# Side-chain swaps in a minibinder against ribosomal silencing factor RsfS

Target, RsfS from Mycoplasmatota: MKKIEVVVEALESVNLSDIEIYDMREKSPFFDYLVISSATSDRQLQAAISHITDDLAKHNFPHPRVEGKNSNSWVLIDTKDIVVNVFTKEEREYYDLEKMLVEIRKVEMNEIK

Starting binder: MSEEEERILAGKPPIIRELARRGRDNPEAAEELIEEFSEYFDRRLEEVRRERRRRRRRGGRRR

A model of the two together, with the target as the first chain:
């Protein structure tokens, strides 16, 4: 199973919403994909960390690094080639990172399968 | 990362902190991306402050 499939399924299984994937390969030499998703509470945001970590381990991917693990509003889960951002809805709206990435190609869900 | 870098990065958005960490082997590319995100976040902060001032002015004109 591809790592991106594992990540997306993990986010969906904890009911995170508005999952968007940006192809950063022409923009960043540090990672290939940037994922943005929304949680309705800090508990759901923390659940995403645990669930992604566990699902990556189940598929024999390395343990990810987490920035902001004690945050109530924005955590970043760094799996090396995929950087996953989980925001509360309010924090996502505040930063509106999608606007910064408007010219970057979004990966469609049917490409991931 | 040095203690001084940790102090400087304290309170920065997670993506900024991550780029600083990942960029130790390619500091010029990291600096460019960090600046790009930081400039965007500064503009976004000003947009939000502006929107909040507009909402207060409309909310205050009830009479």
């Amino acid at each position: 199973m591809k790592k991106i499939e594992v990540v997306v399924e993990a986010l969906e299984s904890v009911n995170l919403s508005d999952i968007e994937i940006y192809d950063m390969r022409e923009k960043s030499p540090f990672f290939d994909y940037l994922v943005i998703s929304s949680a309705t509470s800090d508990r759901q945001l923390q659940a995403a960390i645990s669930h992604i970590t566990d699902d990556l381990a189940k598929h024999n991917f390395p343990h990810p690094r987490v920035e902001g693990k004690n945050s109530n509003s924005w955590v970043l889960i760094d799996t090396k080639d995929i950087v996953v951002n989980v925001f509360t809805k309010e924090e996502r709206e505040y930063y509106d990172l999608e606007k910064m990435l408007v010219e970057i190609r979004k990966v469609e869900m049917n490409e991931i399968k | 990362m040095s203690e001084e870098e940790e102090r400087i990065l304290a309170g920065k958005p997670p993506i900024i902190r991550e780029l600083a960490r990942r960029g130790r082997d390619n500091p010029e590319a990291a600096e460019e991306l960090i600046e790009e995100f930081s400039e965007y976040f500064d503009r976004r902060l000003e947009e939000v402050r502006r929107e909040r001032r507009r909402r207060r002015r409309r909310g205050g004109r009830r009479r």

All structures and binding effects described here were computed, not measured.

## Arg21→Tyr + Arg22→Gln

In the binder's second helix, Arg21 lay against the target's like-charged Arg65, while Arg22 gripped its Phe30, Asp78 and Lys80. The variant complex was predicted to be about as tight as the original, which remained the current lead. Tyr21 still packed on Arg65, and Gln22 traded the Asp78 salt bridge for a hydrogen bond. Relieved repulsion may have offset the lost contacts.

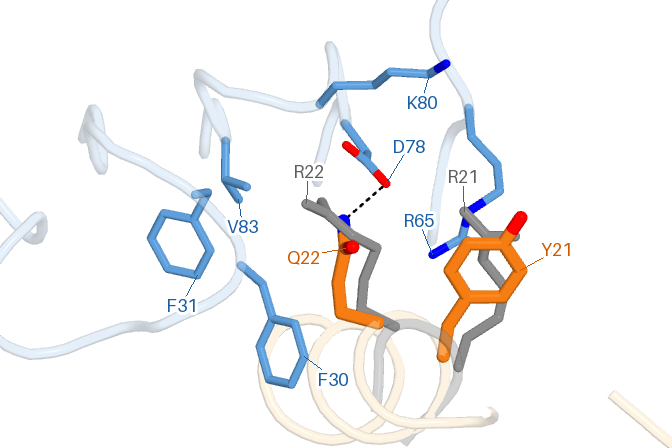
Arg21→Tyr + Arg22→Gln near the target's Phe30, Arg65 and Asp78, with old side chains gray, new ones orange and target residues blue. These views use one predicted model apiece and draw its polar contacts as dashes; only those that persist from model to model count as bonds in the text.

## Ala30→Leu + Glu47→Met

In the third helix, Ala30 touched the target's Phe30, and Glu47 paired with its Lys99. Predicted affinity fell, and neither swap was kept. Leu30 found no new partner and Met47 made no steady contact, so the missing salt bridge was a plausible cost.

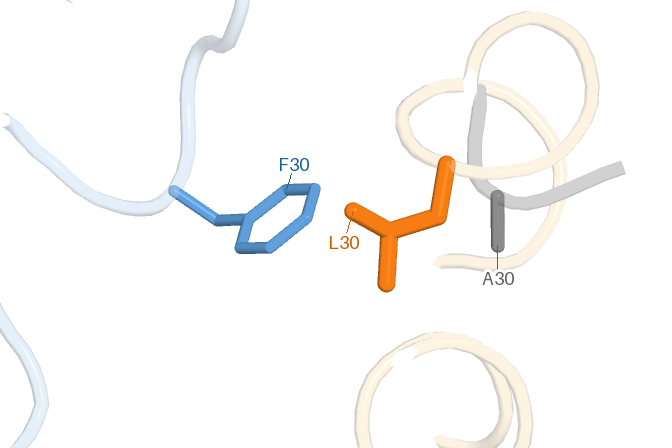
Ala30→Leu beside the target's Phe30.

## Ala30→Gln + Glu36→His

Ala30 rested on the target's Phe30, and Glu36, further along the helix, formed a salt bridge with its Lys27. The swaps sharply decreased predicted affinity and were dropped. No reliable complex emerged, leaving a polar group against the ring and the lost charge pair as untested explanations.

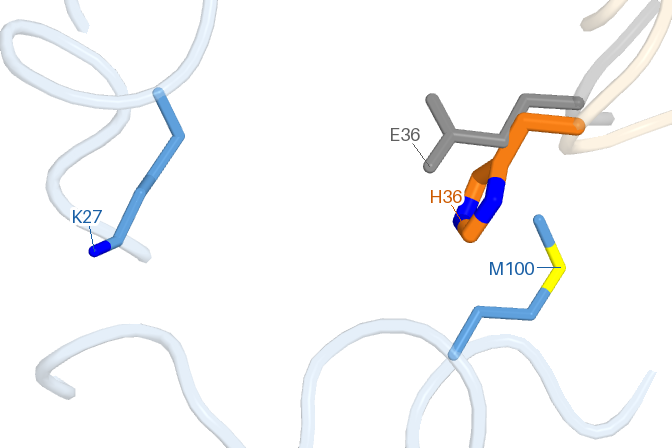
Glu36→His with the target's Lys27 and Met100.

## Pro14→Phe + Glu18→Met + Glu51→Arg

In the second helix, Pro14 packed on the target's Trp74 and Leu76, and Glu18 paired with its Arg65 close to the acidic Glu67 and Asp78. The binder's Glu51 had no steady partner. Modelled binding worsened, so the current lead stood. Phe14 spread further along the target and Met18 reached its Phe31 and Val83, but this wider packing brought no net benefit.

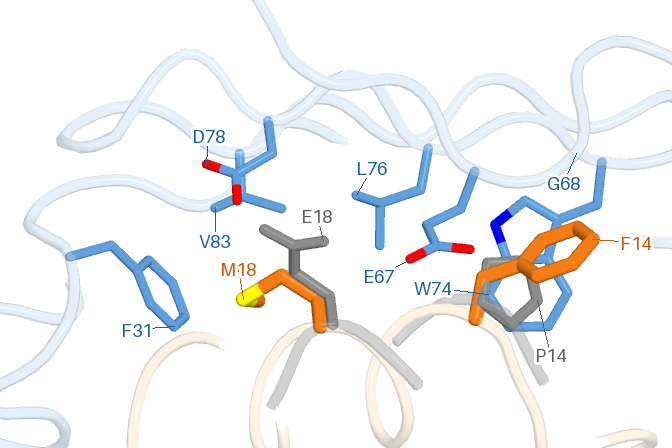
Pro14→Phe + Glu18→Met among the target's Phe31, Trp74, Leu76 and Val83.

## Arg17→Leu + Ala29→Lys + Tyr40→Leu

Arg17 paired with the target's Glu67, and Ala29 touched its Pro29 and Phe30. Tyr40, in the third helix, hydrogen-bonded to the target backbone at Tyr95 and Asp96. The complex was predicted to be far looser, and the swaps were discarded. The binder could not be placed with confidence, though leucine could have supplied neither the salt bridge nor the side-chain hydrogen bonds.

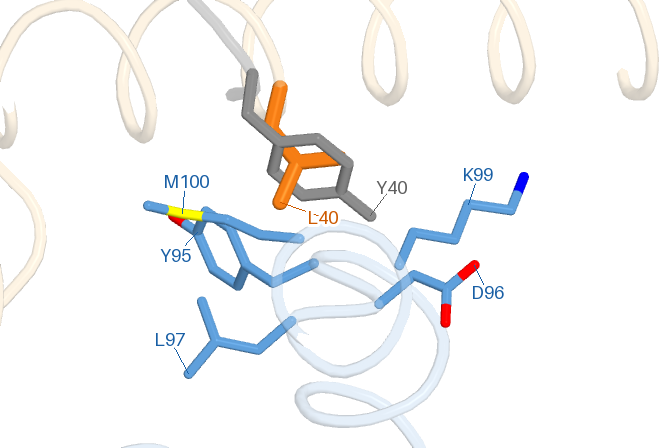
Tyr40→Leu beside the target's Tyr95, Asp96 and Met100.

## Asn26→Met + Phe41→Tyr + Leu45→Glu

The binder's loop residue Asn26 touched the target's Phe30, Phe41 packed on its Tyr95 and Leu97, and Leu45 grazed its Tyr94. Computed affinity fell, and nothing was retained. Met26 added the target's Pro29, while Tyr41 exchanged Leu97 for Trp74. A hydroxyl may have suited this hydrophobic patch poorly.

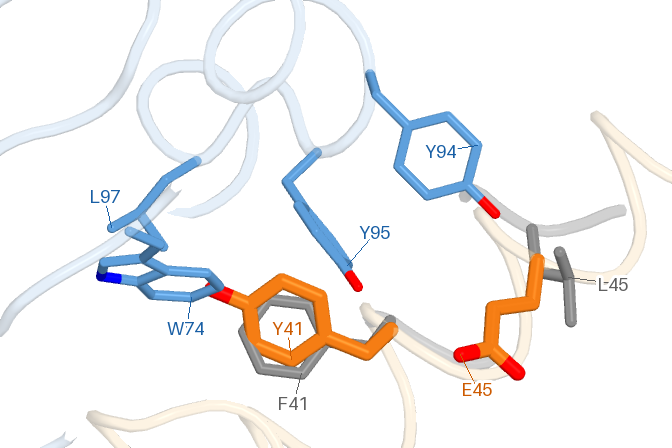
Phe41→Tyr + Leu45→Glu near the target's Trp74, Tyr94, Tyr95 and Leu97.

## Ile15→Leu + Phe41→Met

Ile15 sat on the target's Trp74 and Leu76, and Phe41 on its Tyr95 and Leu97. These swaps decreased predicted affinity and were set aside. Both replacements kept their partners, but the binder's Pro14 lost the target's Leu76 and its Phe37 lost Leu97, suggesting that shape mattered as well as hydrophobicity.

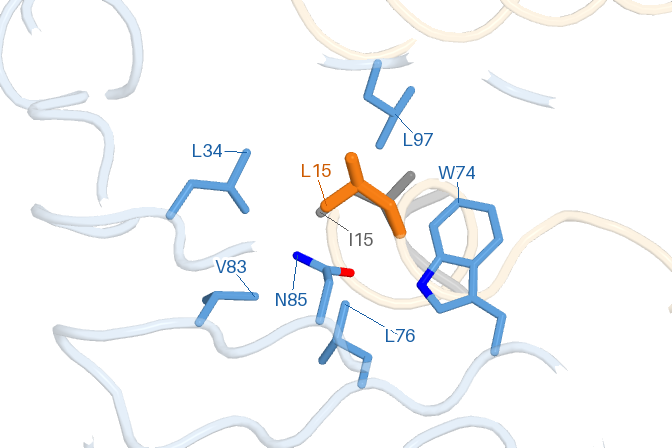
Ile15→Leu against the target's Trp74 and Leu76.

## Arg22→Ala + Arg44→Leu + Val48→Lys

Arg22 paired with the target's Asp78. In the third helix, Arg44 hydrogen-bonded to the target backbone at Glu93 and Tyr94, and Val48 packed on that tyrosine. Predicted binding worsened greatly, leaving the current lead in place. No dependable structure resulted, perhaps because polar anchors vanished from both helices at once.

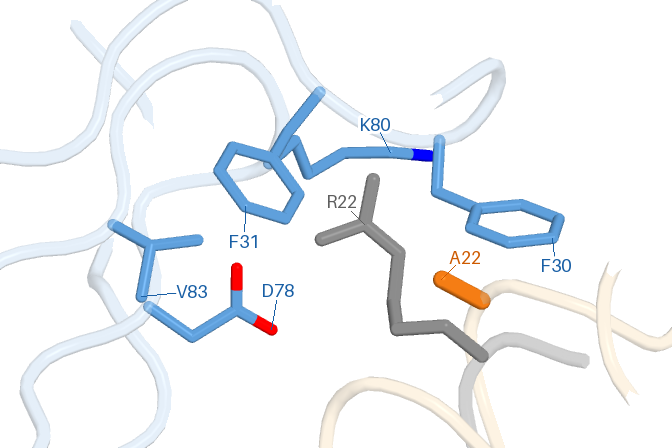
Arg22→Ala near the target's Phe30, Asp78 and Lys80.

## Asn26→Trp + Arg44→Glu

Asn26 bordered the target's Phe30, and Arg44 lay along its Tyr94, Tyr95 and Asp96. The modelled complex was far looser, and both swaps were rejected. Its arrangement was uncertain, but glutamate could not have donated arginine's hydrogen bonds and would have faced an acidic stretch. The bulk of Trp26 may also have contributed.

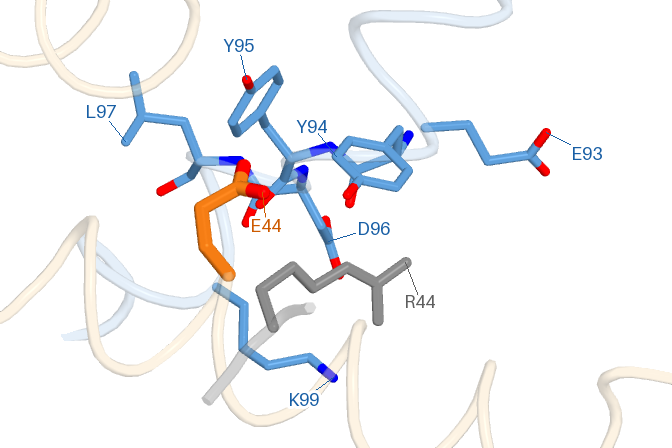
Arg44→Glu laid onto the earlier design's pose, beside the target's Glu93, Tyr94 and Asp96.

## Arg22→Lys + Leu33→Phe + Arg44→Gln

Both arginines hydrogen-bonded to the target's backbone, while Leu33 packed on its loop at Lys27, Ser28 and Phe30. Predicted affinity fell, and the current lead stayed. Phe33 covered more of the loop, but Lys22 lost the backbone bonds despite still pairing with Asp78. Gln44 bonded only to the target's Tyr95 backbone. The lost arginine contacts probably outweighed the added packing.

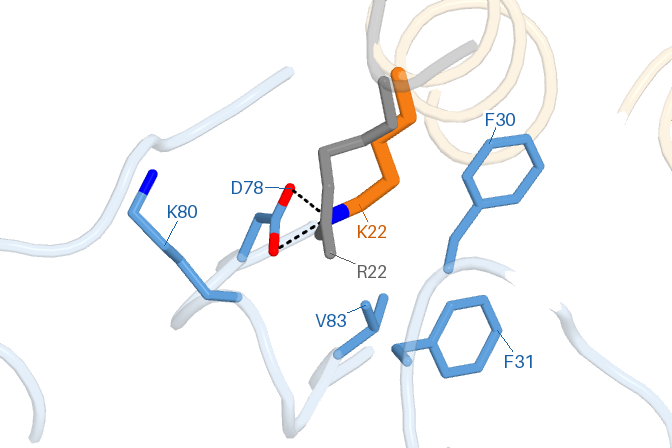
Arg22→Lys near the target's Phe30, Asp78 and Lys80.

## Phe37→His + Phe41→Tyr

These third-helix phenylalanines covered the target's Tyr95, Leu97 and Met100. Replacing them decreased computed affinity, so both were restored. His37 lost Leu97, although Tyr41 touched more of the target than before. The patch appeared to prefer nonpolar rings.

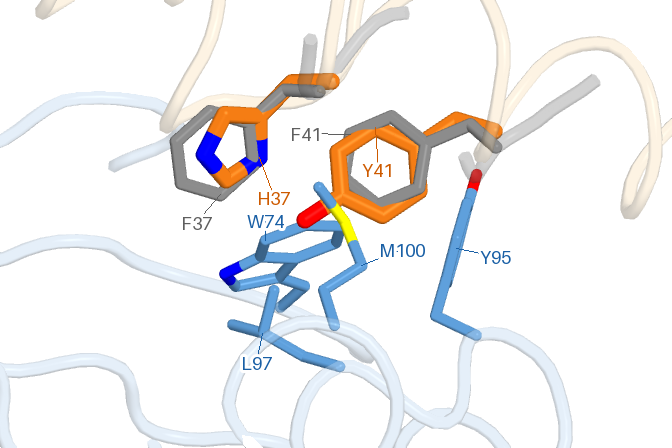
Phe37→His + Phe41→Tyr with the target's Trp74, Tyr95, Leu97 and Met100.

## Glu18→Asp + Glu36→Ile

Glu18 and Glu36 formed salt bridges with the target's Arg65 and Lys27, respectively. Predicted binding held, and the current lead was unchanged. Asp18 kept both its bridge and its acidic neighbours, while Ile36 only brushed the target's Met100. The Lys27 bridge thus looked dispensable, although new packing on the target's Glu67 may have compensated.

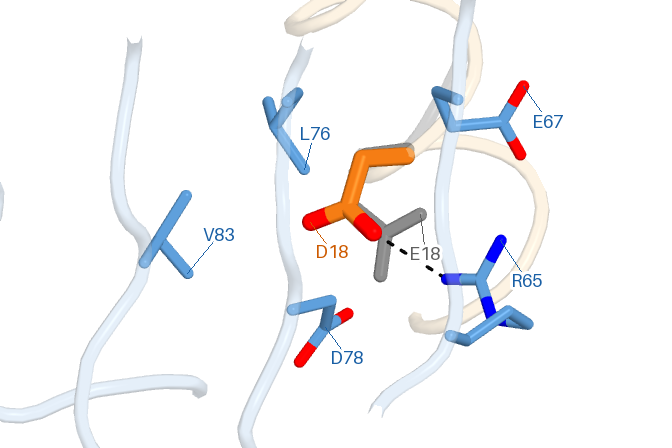
Glu18→Asp among the target's Arg65, Glu67, Leu76 and Asp78.

## Leu33→Glu + Tyr40→Leu + Phe41→His

Leu33 touched the target's Phe30 loop, while Tyr40 and Phe41 lay along its stretch from Tyr95 to Met100. The complex was predicted to be much looser, and the swaps were abandoned. No credible placement was found. Making two hydrophobic contacts polar while removing the tyrosine hydroxyl was probably too disruptive.

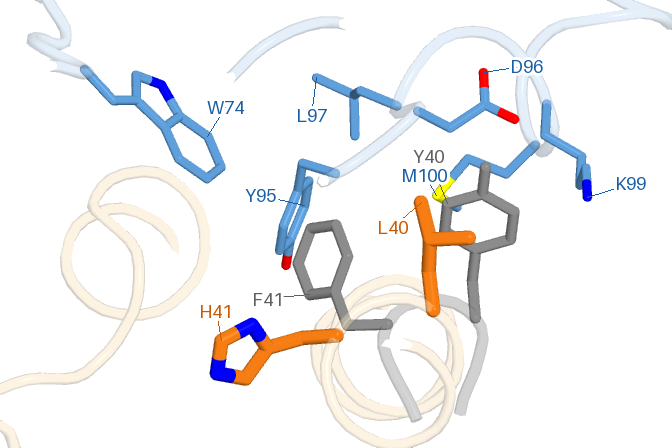
Tyr40→Leu + Phe41→His near the target's Tyr95, Asp96, Leu97 and Met100.

## Pro14→Phe + Ala29→Phe

Pro14 rested on the target's Trp74 and Leu76, and Ala29 on its Pro29 and Phe30. Modelled affinity fell steeply, and neither swap survived. The binder's position was unresolved. Since Phe14 had been accommodated earlier, crowding by Phe29 was the more likely cause.

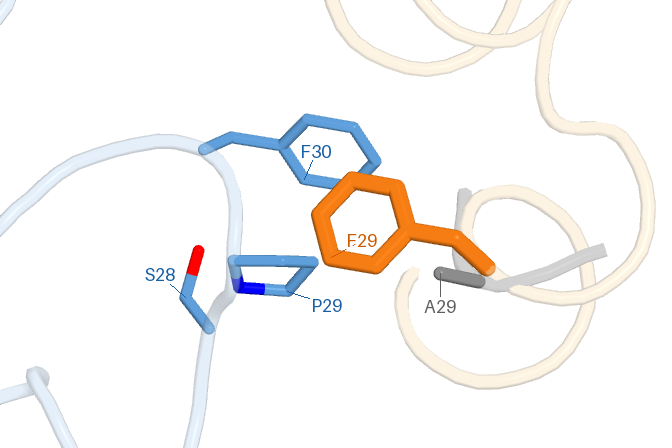
Ala29→Phe laid onto the earlier design's pose, beside the target's Ser28, Pro29 and Phe30.

## Arg21→Tyr + Leu45→Ala

Arg21 faced the target's Arg65, and Leu45 made only glancing contact with its Tyr94. This step increased predicted affinity, and the variant became the current lead. Tyr21 packed on Arg65 without charge repulsion, and Ala45 still grazed Tyr94. Removing the repulsion was a plausible benefit, but Tyr21 had brought no net gain alongside Gln22, so it could not take sole credit.

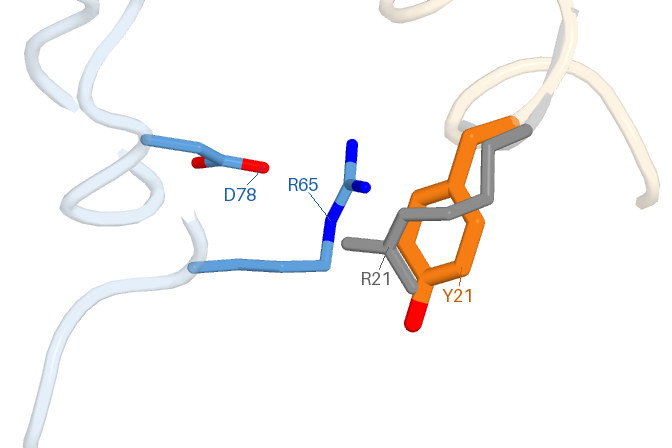
Arg21→Tyr with the target's Arg65 and Asp78.

## Ile15→Val + Arg44→Lys + Ala45→Ser

Ile15 packed on the target's Trp74 and Leu76, Arg44 bonded to its Glu93 and Tyr94 backbone, and Ala45 skimmed that tyrosine. Computed binding worsened greatly, and the swaps were dropped. Val15 and Ser45 kept the same partners, while Lys44 exchanged the backbone bonds for a salt bridge with the target's Asp96. Positive charge alone seemed a poor substitute for arginine's guanidinium group, though the smaller valine may have cost packing too.

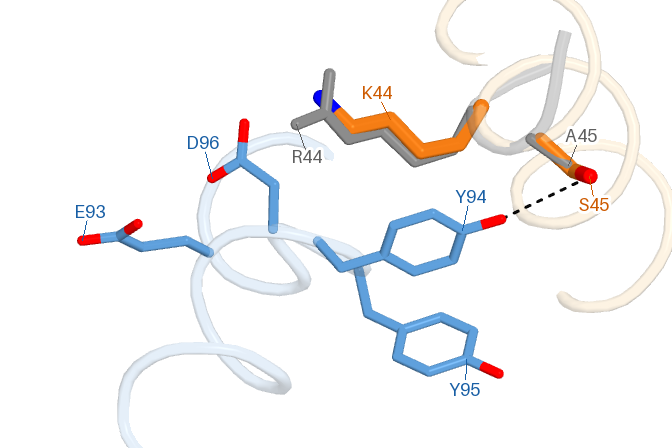
Arg44→Lys + Ala45→Ser beside the target's Glu93, Tyr94, Tyr95 and Asp96.

## Pro14→Leu + Glu18→Tyr

Pro14 now touched the target's Glu67, Trp74 and Leu76, and Glu18 still paired with its Arg65. The complex was predicted to be about as tight as before, so the current lead remained. Both replacements packed more widely, but the binder's Ile15 lost the target's Trp74 and its Arg22 lost Phe30. Gains and losses may have cancelled.

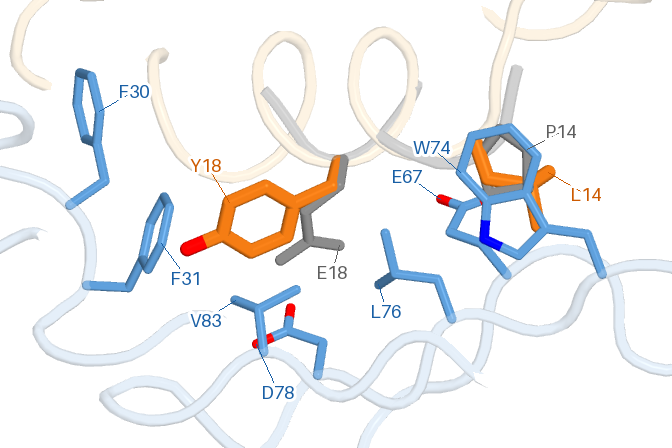
Pro14→Leu + Glu18→Tyr among the target's Phe31, Trp74, Leu76 and Val83.

## Glu18→Ala + Leu19→Ile + Arg22→Gln

Along the second helix, Glu18 sat near the target's Arg65, Glu67 and Asp78, Leu19 grazed its Phe30 and Phe31, and Arg22 paired with Asp78. Predicted affinity rose, and all three swaps joined the current lead. Ala18 touched only the target's Leu76, and Ile19 packed on its Phe30. Gln22 lay on both phenylalanines and hydrogen-bonded to Asp78 and the Lys80 backbone. Less acid repulsion and closer packing probably helped, though no swap was isolated.

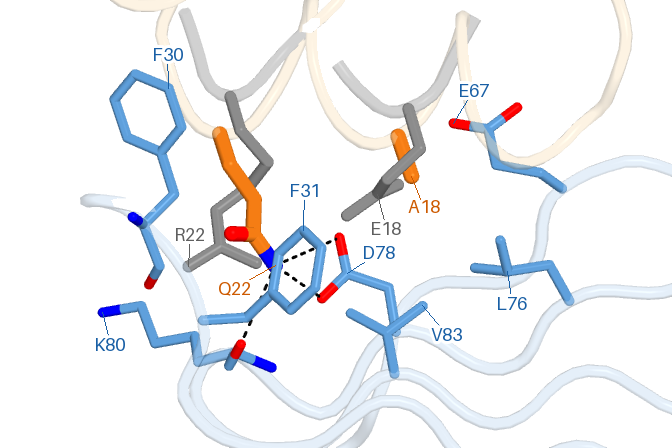
Glu18→Ala + Arg22→Gln near the target's Phe30, Phe31, Leu76, Asp78 and Lys80.

## Asn26→Glu + Arg55→Ala

Asn26 by now only brushed the target's Phe30, and the binder's Arg55 had no steady partner. The swaps left predicted affinity essentially unchanged and were not adopted. Glu26 packed on Phe30 and Ala55 stayed clear of the target, consistent with both positions being peripheral.

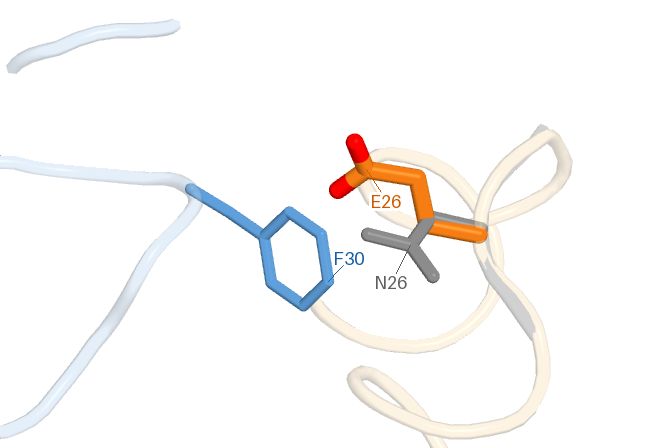
Asn26→Glu beside the target's Phe30.

## The final design and what RsfS favors

The best design carried Glu18→Ala + Leu19→Ile + Arg21→Tyr + Arg22→Gln + Leu45→Ala. It was predicted to bind far better than the starting binder, with a confidently modelled interface.

Final binder: MSEEEERILAGKPPIIRAIAYQGRDNPEAAEELIEEFSEYFDRRAEEVRRERRRRRRRGGRRR

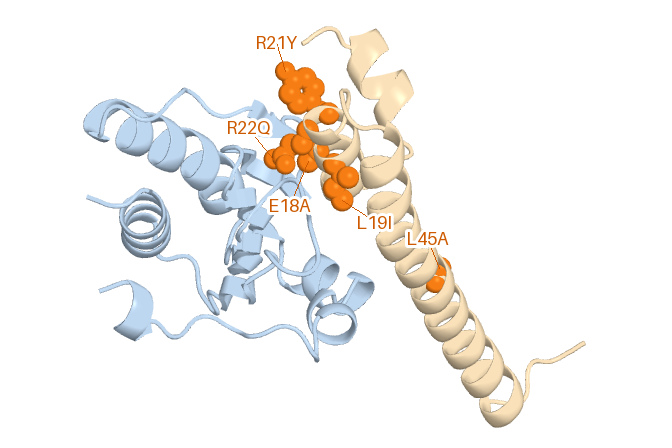
The final complex, with the target pale blue, the binder pale orange and side chains that differ from the start as orange spheres.

Every step combined swaps, so preferences at single positions remain inferences. In the binder's third helix, the predictions favored Arg44 and Tyr40 for hydrogen bonds to the target backbone from Glu93 to Asp96. They also favored the nonpolar rings of Phe37 and Phe41 over the target's Tyr95, Leu97 and Met100. Every variant altering one of these four fared worse. Glu47 looked worth keeping opposite the target's Lys99.

In the second helix, the predictions favored Pro14 and Ile15 on the target's Trp74 and Leu76, with Arg17 paired to its Glu67. The best combination placed a small neutral residue at binder position 18, isoleucine at 19, tyrosine at 21 against the target's Arg65, and glutamine at 22 to bond with its Asp78.

The predictions argued against enlarging the binder's Ala29 or Ala30 beside the target's Phe30, adding polarity to the hydrophobic contacts, or trading the backbone hydrogen bonds of Arg44 for charge alone. Larger side chains often touched more of the target without improving predicted binding.